Scientist: The target is the bacterial large ribosomal subunit protein uL24.

Target sequence: MKKIKIKKDDQVLVIAGKDKGKKGNVIRVITSKNQAVVEGVNISTRHIKARPGVSQTGIVKGESPIHISNLLLVDPETGKSGRAYKKKLEDGSKVRMVKSGRR

Starting nanobody, numbered sequentially along the chain: QVQLVESGGGLVQAGGSLRLSCAASGFTVELYNMYWYRQAPGKEREWVAAILVHFGDTEYADSVKGRFTISRDNAKNTVYLQMNSLKPEDTAVYYCYVYDGGKYWGQGTQVTVSA

Predicted structure:
């Protein structure tokens, strides 16, 4: 069974929740939790505790991970969002495409 | 009012290095994710590097990982991009970026890498 995953560098659209309608680049994917960090999305305040090896402490505001079910891939060529699929080229390589929401 | 001013761009030969600076005002860089983007002529603006405050670390686009380093000096409220092993494809206007209730961009600084 194949899964089409959101990847680092993708542009995505938020489809649910407080950030619905926002677009941003995927900065990090957290595969174990099916989450992603998206620029400008899910901003929250967090207290970073002091510990050995950590240079950042105190109260910060940054992008918290968001579950990938809240995201759609945005096609960089058209700017339209939709479900991703893989297309196999004649040389055996695969490219990731975005299926238009027109259907 | 949030302002970002990039500097440090210039002309450099391939294989060379540059350090870009982004002086920020109107907010504290220590508290926010800070980003570098770039835009080559005729291309869309693309993400380059980020400081991720919730994780205490950094992340890079695959095209620059291992060559570029994002950092900050909290006392100067300034973000840096150290660019090593430069290639002609790194030629672009480089922008500092922060999201703080809205999208804030600097004016950009030109980097040109000659063969």
């Amino acid at each position: 069974m194949k899964k089409i995953k959101i990847k680092k560098d993708d542009q995505v659209l938020v489809i649910a929740g407080k950030d619905k309608g926002k677009k941003g680049n995927v900065i990090r994917v957290i595969t174990s939790k099916n989450q992603a960090v998206v620029e400008g999305v899910n901003i929250s305040t967090r207290h970073i505790k002091a510990r050995p090896g950590v240079s950042q402490t105190g109260i910060v505001k940054g992008e918290s991970p968001i579950h990938i079910s809240n995201l759609l891939l945005v096609d960089p060529e058209t700017g339209k969002s939709g479900r991703a699929y893989k297309k196999k080229l004649e040389d055996g390589s695969k490219v990731r495409m975005v299926k238009s929401g027109r259907r | 009012q949030v302002q970002l001013v990039e500097s440090g761009g210039g002309l450099v030969q391939a294989g060379g290095s540059l350090r870009l600076s982004c002086a920020a005002s109107g907010f504290t860089v220590e508290l926010y994710n800070m980003y570098w983007y770039r835009q080559a002529p005729g291309k869309e603006r693309e993400w380059v590097a980020a400081i991720l405050v919730h994780f205490g670390d950094t992340e890079y686009a695959d095209s620059v990982k291992g060559r570029f380093t994002i950092s900050r000096d909290n006392a100067k409220n300034t973000v840096y991009l150290q660019m090593n092993s430069l290639k002609p494809e790194d030629t672009a206007v480089y922008y500092c970026y922060v999201y703080d209730g809205g999208k804030y961009w600097g004016q950009g600084t030109q980097v040109t890498v000659s063969a």

All structures and mutation effects here are computed predictions, not measurements.

How would you characterise the impact of Y35→S, in the binder's CDR1, on the bound state?

Colleague: It is predicted to be destabilised. Tyrosine packs against target I27 and E39 and hydrogen-bonds to E63, whereas serine only hydrogen-bonds to E39. Binder Y37 shifts its hydrogen bond from target N25 to E39, and binder Y97 loses its bond to E39. Serine is probably too small to cover this patch, so the starting design stays.

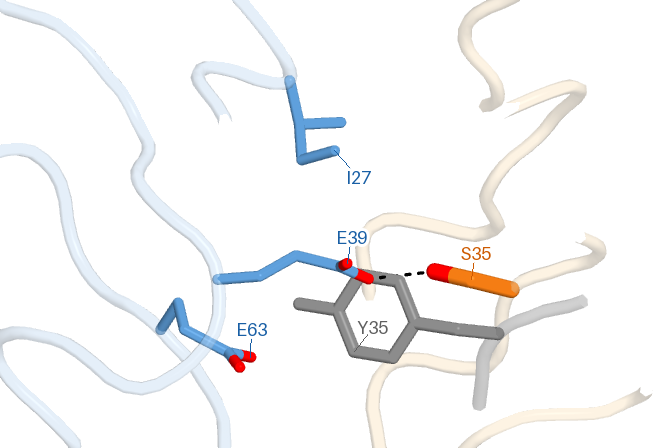
Y35→S near target I27, E39 and E63, with the old side chain gray, the new one orange and target residues blue. In every panel, a dashed line is a polar contact in that particular model; some don't hold up in repeat predictions, and the text doesn't count them.

Scientist: After H54→R in CDR2, does the binder bind more or less avidly?

Colleague: Less avidly, the prediction says. Histidine fits among target R46, V60, G62, E63 and S64. Arginine keeps hydrogen bonds to S44 and S64 but loses V60, G62 and E63, and brings positive charge close to R46. Poorer fit and repulsion may both contribute.

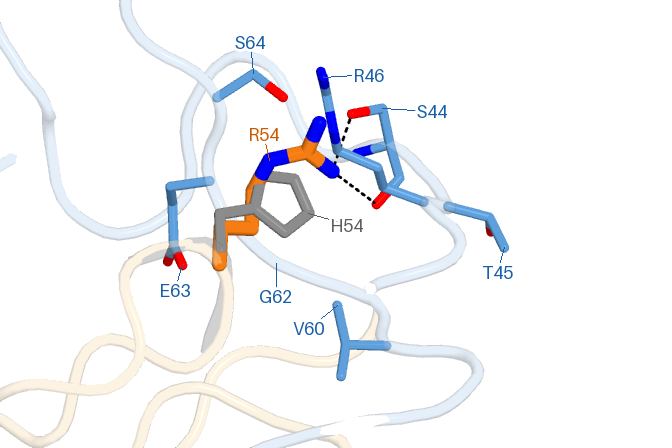
H54→R with target S44, R46, V60, G62, E63 and S64.

Scientist: Does Y32→D in CDR1 make this a weaker binder?

Colleague: Yes, it is predicted to be far weaker. Tyrosine rests against target K61, and with aspartate no reliable complex emerges. An acid beside a lysine sounds attractive, but it apparently cannot replace the ring.

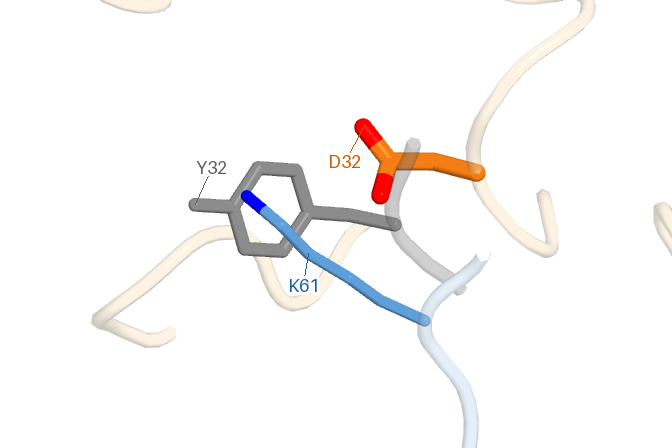
Y32→D beside target K61.

Scientist: What does K103→R in CDR3 do to the bound state?

Colleague: It stabilises the modelled complex. Lysine only grazes target K23 and E39, while arginine forms a salt bridge with E39 and a hydrogen bond to the K23 backbone. Its longer reach and broad charged tip probably make that possible. This becomes the best design so far, and we build on it.

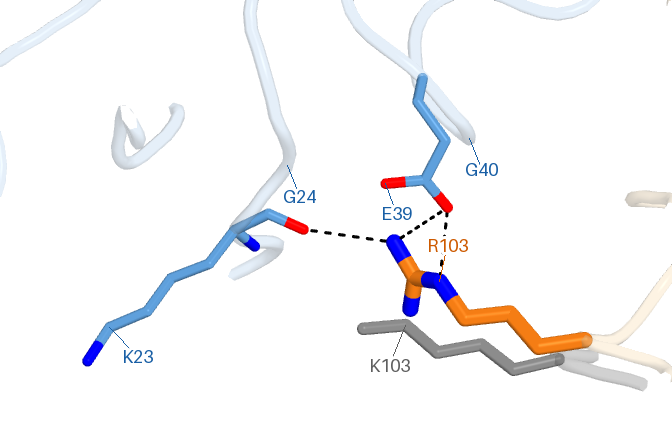
K103→R with target K23 and E39.

Scientist: Is binding more or less avid after Y32→H in CDR1?

Colleague: Apparently neither; predicted binding is about the same. Histidine only brushes target K61, where tyrosine packs against it. Given the aspartate result, a ring may matter more here than close contact with the lysine. Tyrosine stays.

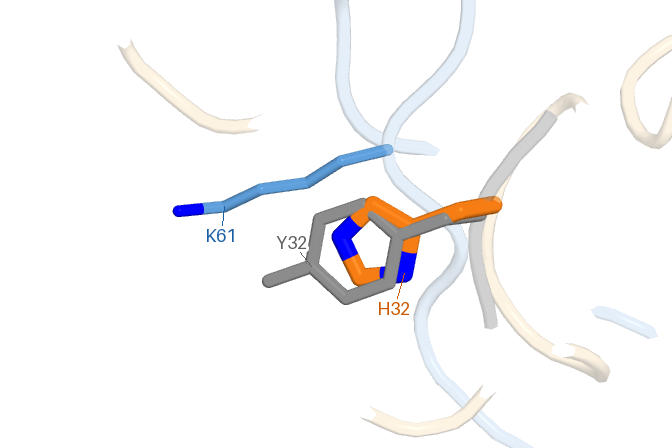
Y32→H beside target K61.

Scientist: Does A50→E in CDR2 weaken the binder?

Colleague: Yes, severely, in the prediction. Alanine lightly touches target I27, and the glutamate design has no dependable bound arrangement. A larger, charged group may be hard to accommodate beside that hydrophobic residue.

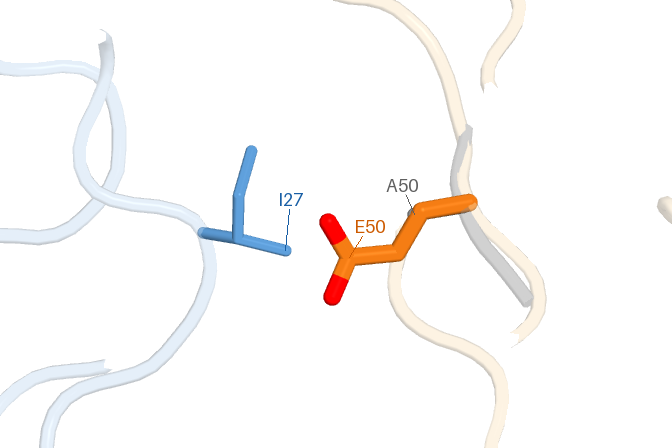
A50→E, laid onto the earlier design's pose, near target I27.

Scientist: How does Y35→I in CDR1 affect the bound state?

Colleague: Its predicted stability is essentially unaltered. Isoleucine loses the hydrogen bond to target E63 but still packs against I27 and E39. Elsewhere, binder N33 gains a bond to the E63 backbone, while binder H54 loses its bonds to the target's S44 and G62 backbone. Taken with serine, this suggests that nonpolar bulk matters more than tyrosine's hydroxyl. With no gain, Y35 remains.

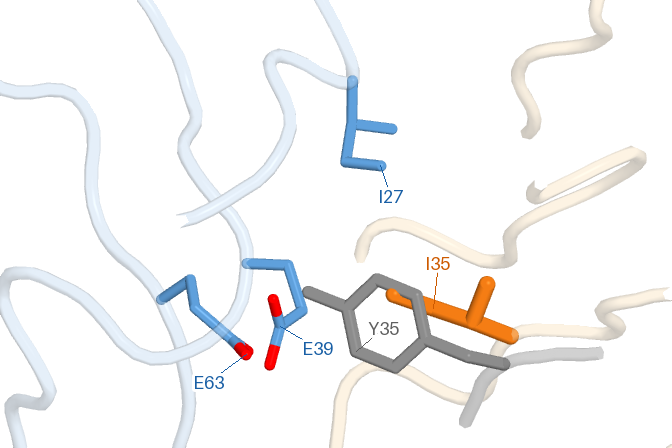
Y35→I with target I27, E39 and E63.

Scientist: After D57→G in CDR2, is binding more or less avid?

Colleague: Less avid, according to the model. Aspartate forms a salt bridge with target R28, which glycine hardly reaches. A backbone hydrogen bond to R28 moves from binder T58 to G56, and binder D62 loses its salt bridge with target K8. Losing those charge pairs plausibly explains the decline.

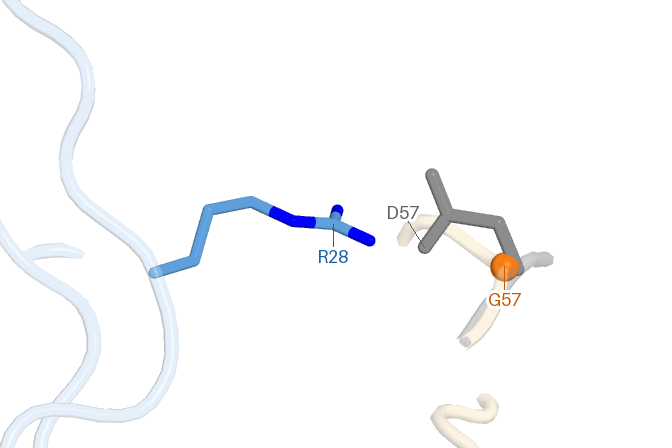
D57→G near target R28, with the old binder laid onto the new pose.

Scientist: Does V53→I in CDR2 make it a weaker binder?

Colleague: Yes, it is expected to be weaker. Both side chains pack against target V60. With isoleucine, binder L31 also reaches V60, but binder H54 loses that contact and its hydrogen bond to target S64. The extra carbon may nudge the neighbouring histidine out of place.

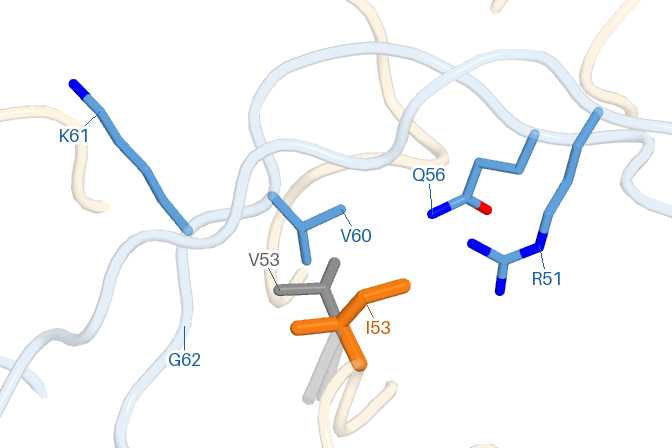
V53→I with target Q56, V60, K61 and G62.

Scientist: How would you describe the effect of L52→D, in CDR2, on the bound state?

Colleague: It is predicted to be strongly destabilised. Leucine lies against target I27 and R28, and aspartate yields no convincing complex. Even with an arginine nearby, a short acid seems a poor substitute for hydrophobic packing.

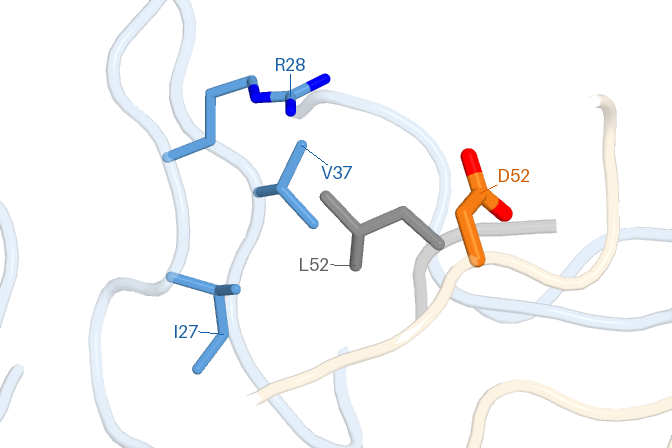
L52→D, laid onto the earlier design's pose, near target I27, R28 and V37.

Scientist: Does the binder hold on more or less avidly with A50→M in CDR2?

Colleague: Far less avidly, the model suggests. Alanine's light contact with target I27 gives way to no reliable pose at all. Methionine is uncharged yet fares like glutamate, so limited room is the likeliest shared explanation.

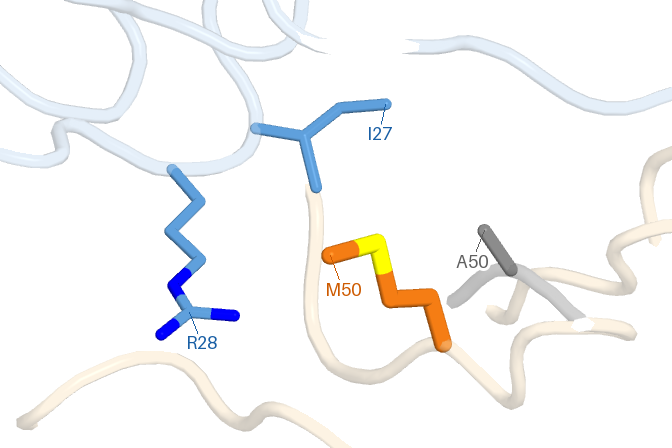
A50→M near target I27 and R28.

Scientist: Is the binder weaker with D57→N in CDR2?

Colleague: Yes, much weaker by prediction. Asparagine has nearly aspartate's shape but lacks the charge for the salt bridge to target R28, and the model cannot place the binder with confidence. Both replacements point to a need for the acid, though the contacts don't explain why asparagine fares worse than glycine.

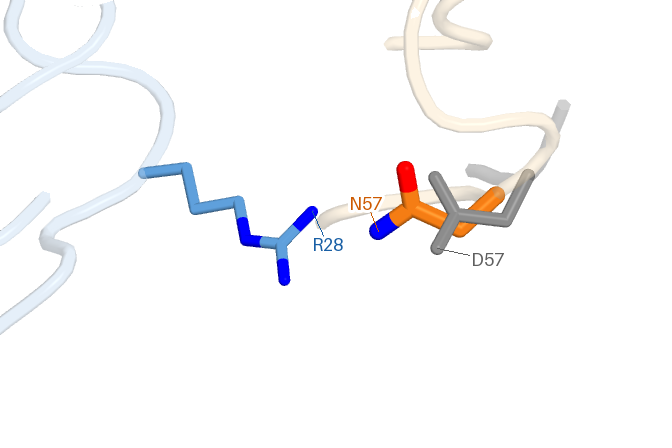
D57→N beside target R28.

Scientist: What is the impact of L52→V, in CDR2, on the bound state?

Colleague: A large predicted destabilisation, with no trustworthy pose. Valine is hydrophobic, but it is shorter and branches nearer the backbone, so it may not reproduce leucine's fit against target I27 and R28.

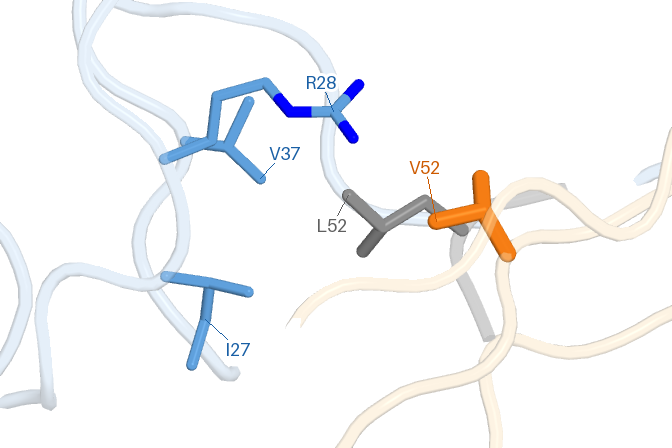
L52→V, laid onto the earlier design's pose, near target I27, R28 and V37.

Scientist: And after L52→S, is binding more or less avid?

Colleague: Predicted binding is far less avid, and the binder's placement is again uncertain. Small, polar serine offers little to replace the packing on target I27 and R28. Acidic, hydrophobic and polar replacements all fare badly, which suggests that leucine's size and shape matter.

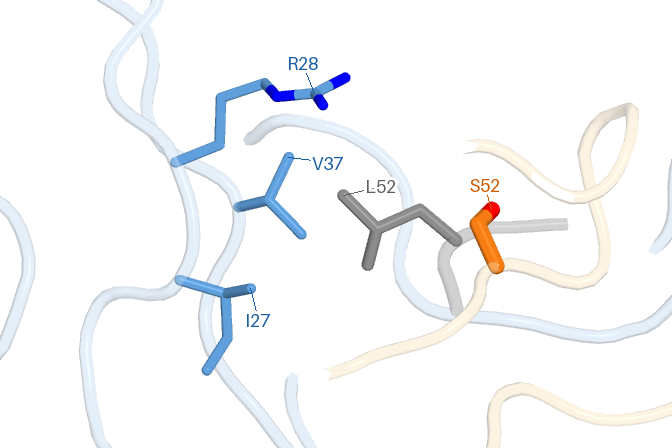
L52→S, laid onto the earlier design's pose, near target I27, R28 and V37.

Scientist: Does L31→Y in CDR1 make this a weaker binder?

Colleague: No, the prediction is a stronger one. Leucine contributes a backbone-to-backbone hydrogen bond with target K61. Tyrosine keeps it and adds packing against I59 and V60, a hydrophobic surface that probably suits its broad ring. Binder V53 also gains contact with target Q56, while binder L52 loses contact with target R28. The best design so far now carries L31→Y/K103→R.

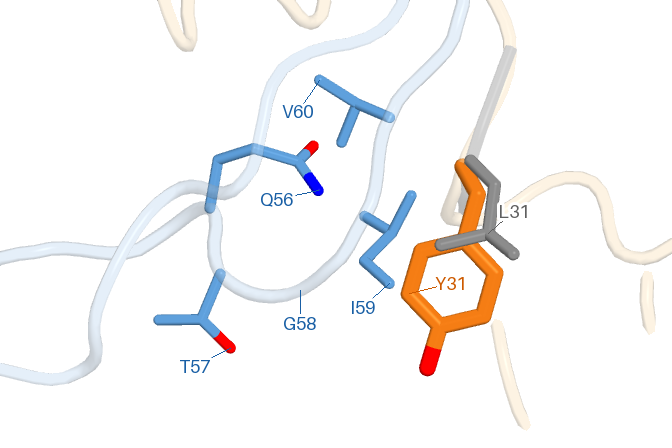
L31→Y with target Q56, I59 and V60.

Scientist: How does the bound state respond to Y97→W in CDR3?

Colleague: It is destabilised in the model. Tyrosine both packs against target E39 and hydrogen-bonds to it, while tryptophan only packs. Binder Y37 picks up a bond to E39, and binder Y99 loses contact with target G40. The missing hydroxyl, the added bulk or both could be responsible, and Y97 stays.

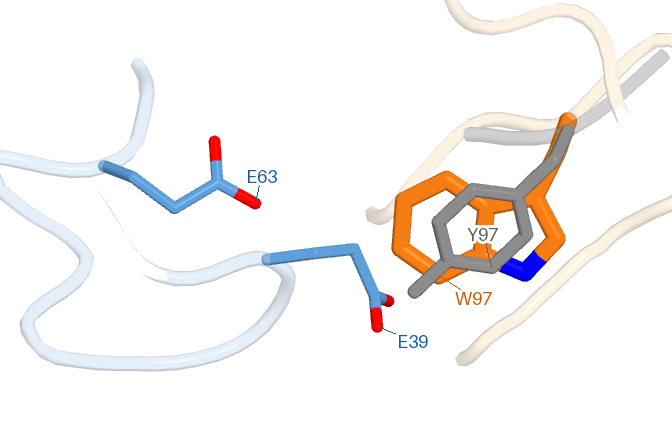
Y97→W with target E39 and E63.

Scientist: After Y99→I in CDR3, does the binder bind more or less avidly?

Colleague: More avidly, as predicted by the model. Tyrosine hydrogen-bonds to target K22 and packs against G40 and I43. Isoleucine keeps only the I43 contact, and binder R103 loses its bond to the target's K23 backbone. A compact hydrophobic side chain may suit I43, but the contacts don't really explain the gain. This mutation is kept.

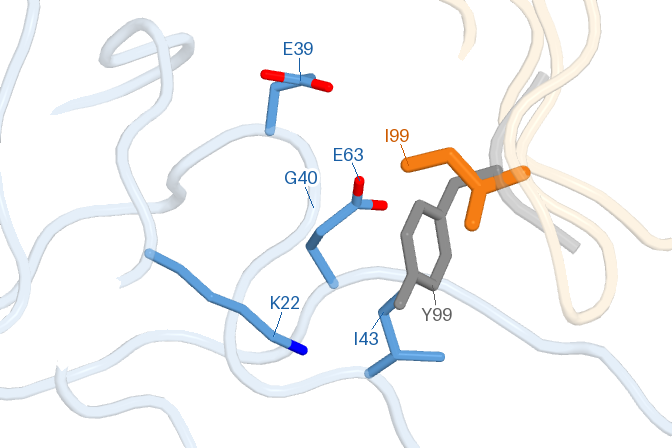
Y99→I with target K22, G40 and I43.

Scientist: Which design is best overall?

Colleague: The one with L31→Y/Y99→I/K103→R. It is predicted to bind far better than the starting nanobody, with a confidently modelled interface.

Its sequence is: QVQLVESGGGLVQAGGSLRLSCAASGFTVEYYNMYWYRQAPGKEREWVAAILVHFGDTEYADSVKGRFTISRDNAKNTVYLQMNSLKPEDTAVYYCYVIDGGRYWGQGTQVTVSA

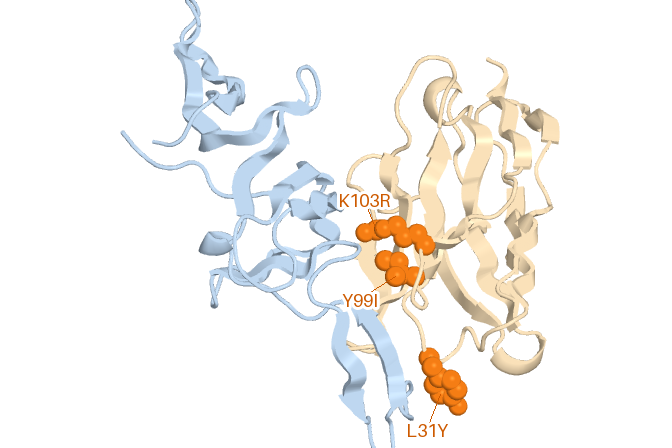
The final complex, with the target pale blue, the binder pale orange and the side chains changed by L31→Y/Y99→I/K103→R as orange spheres.

Scientist: So what does this target want from a binder?

Colleague: The predictions favor closely fitted hydrophobic side chains with well-placed charges around them. Near target I27, the binder does best with leucine at 52, a small alanine at 50, and tyrosine or isoleucine at 35. Along target I59 to G62, the predictions favor binder tyrosine at 31, a ring at 32, valine at 53 and histidine at 54. Isoleucine at binder 99 suits target I43.

For polar partners, they favor binder D57 against target R28, and binder R103 and Y97 against target E39. Binder E59 and D62 also form salt bridges with target K8, and binder W47 and F55 add packing, though these positions are untested.

The changes to avoid are extra bulk at binder 50, 53 or 97, a smaller side chain at 52, serine at 35, aspartate at 32, arginine at 54 beside target R46, and loss of the negative charge at 57.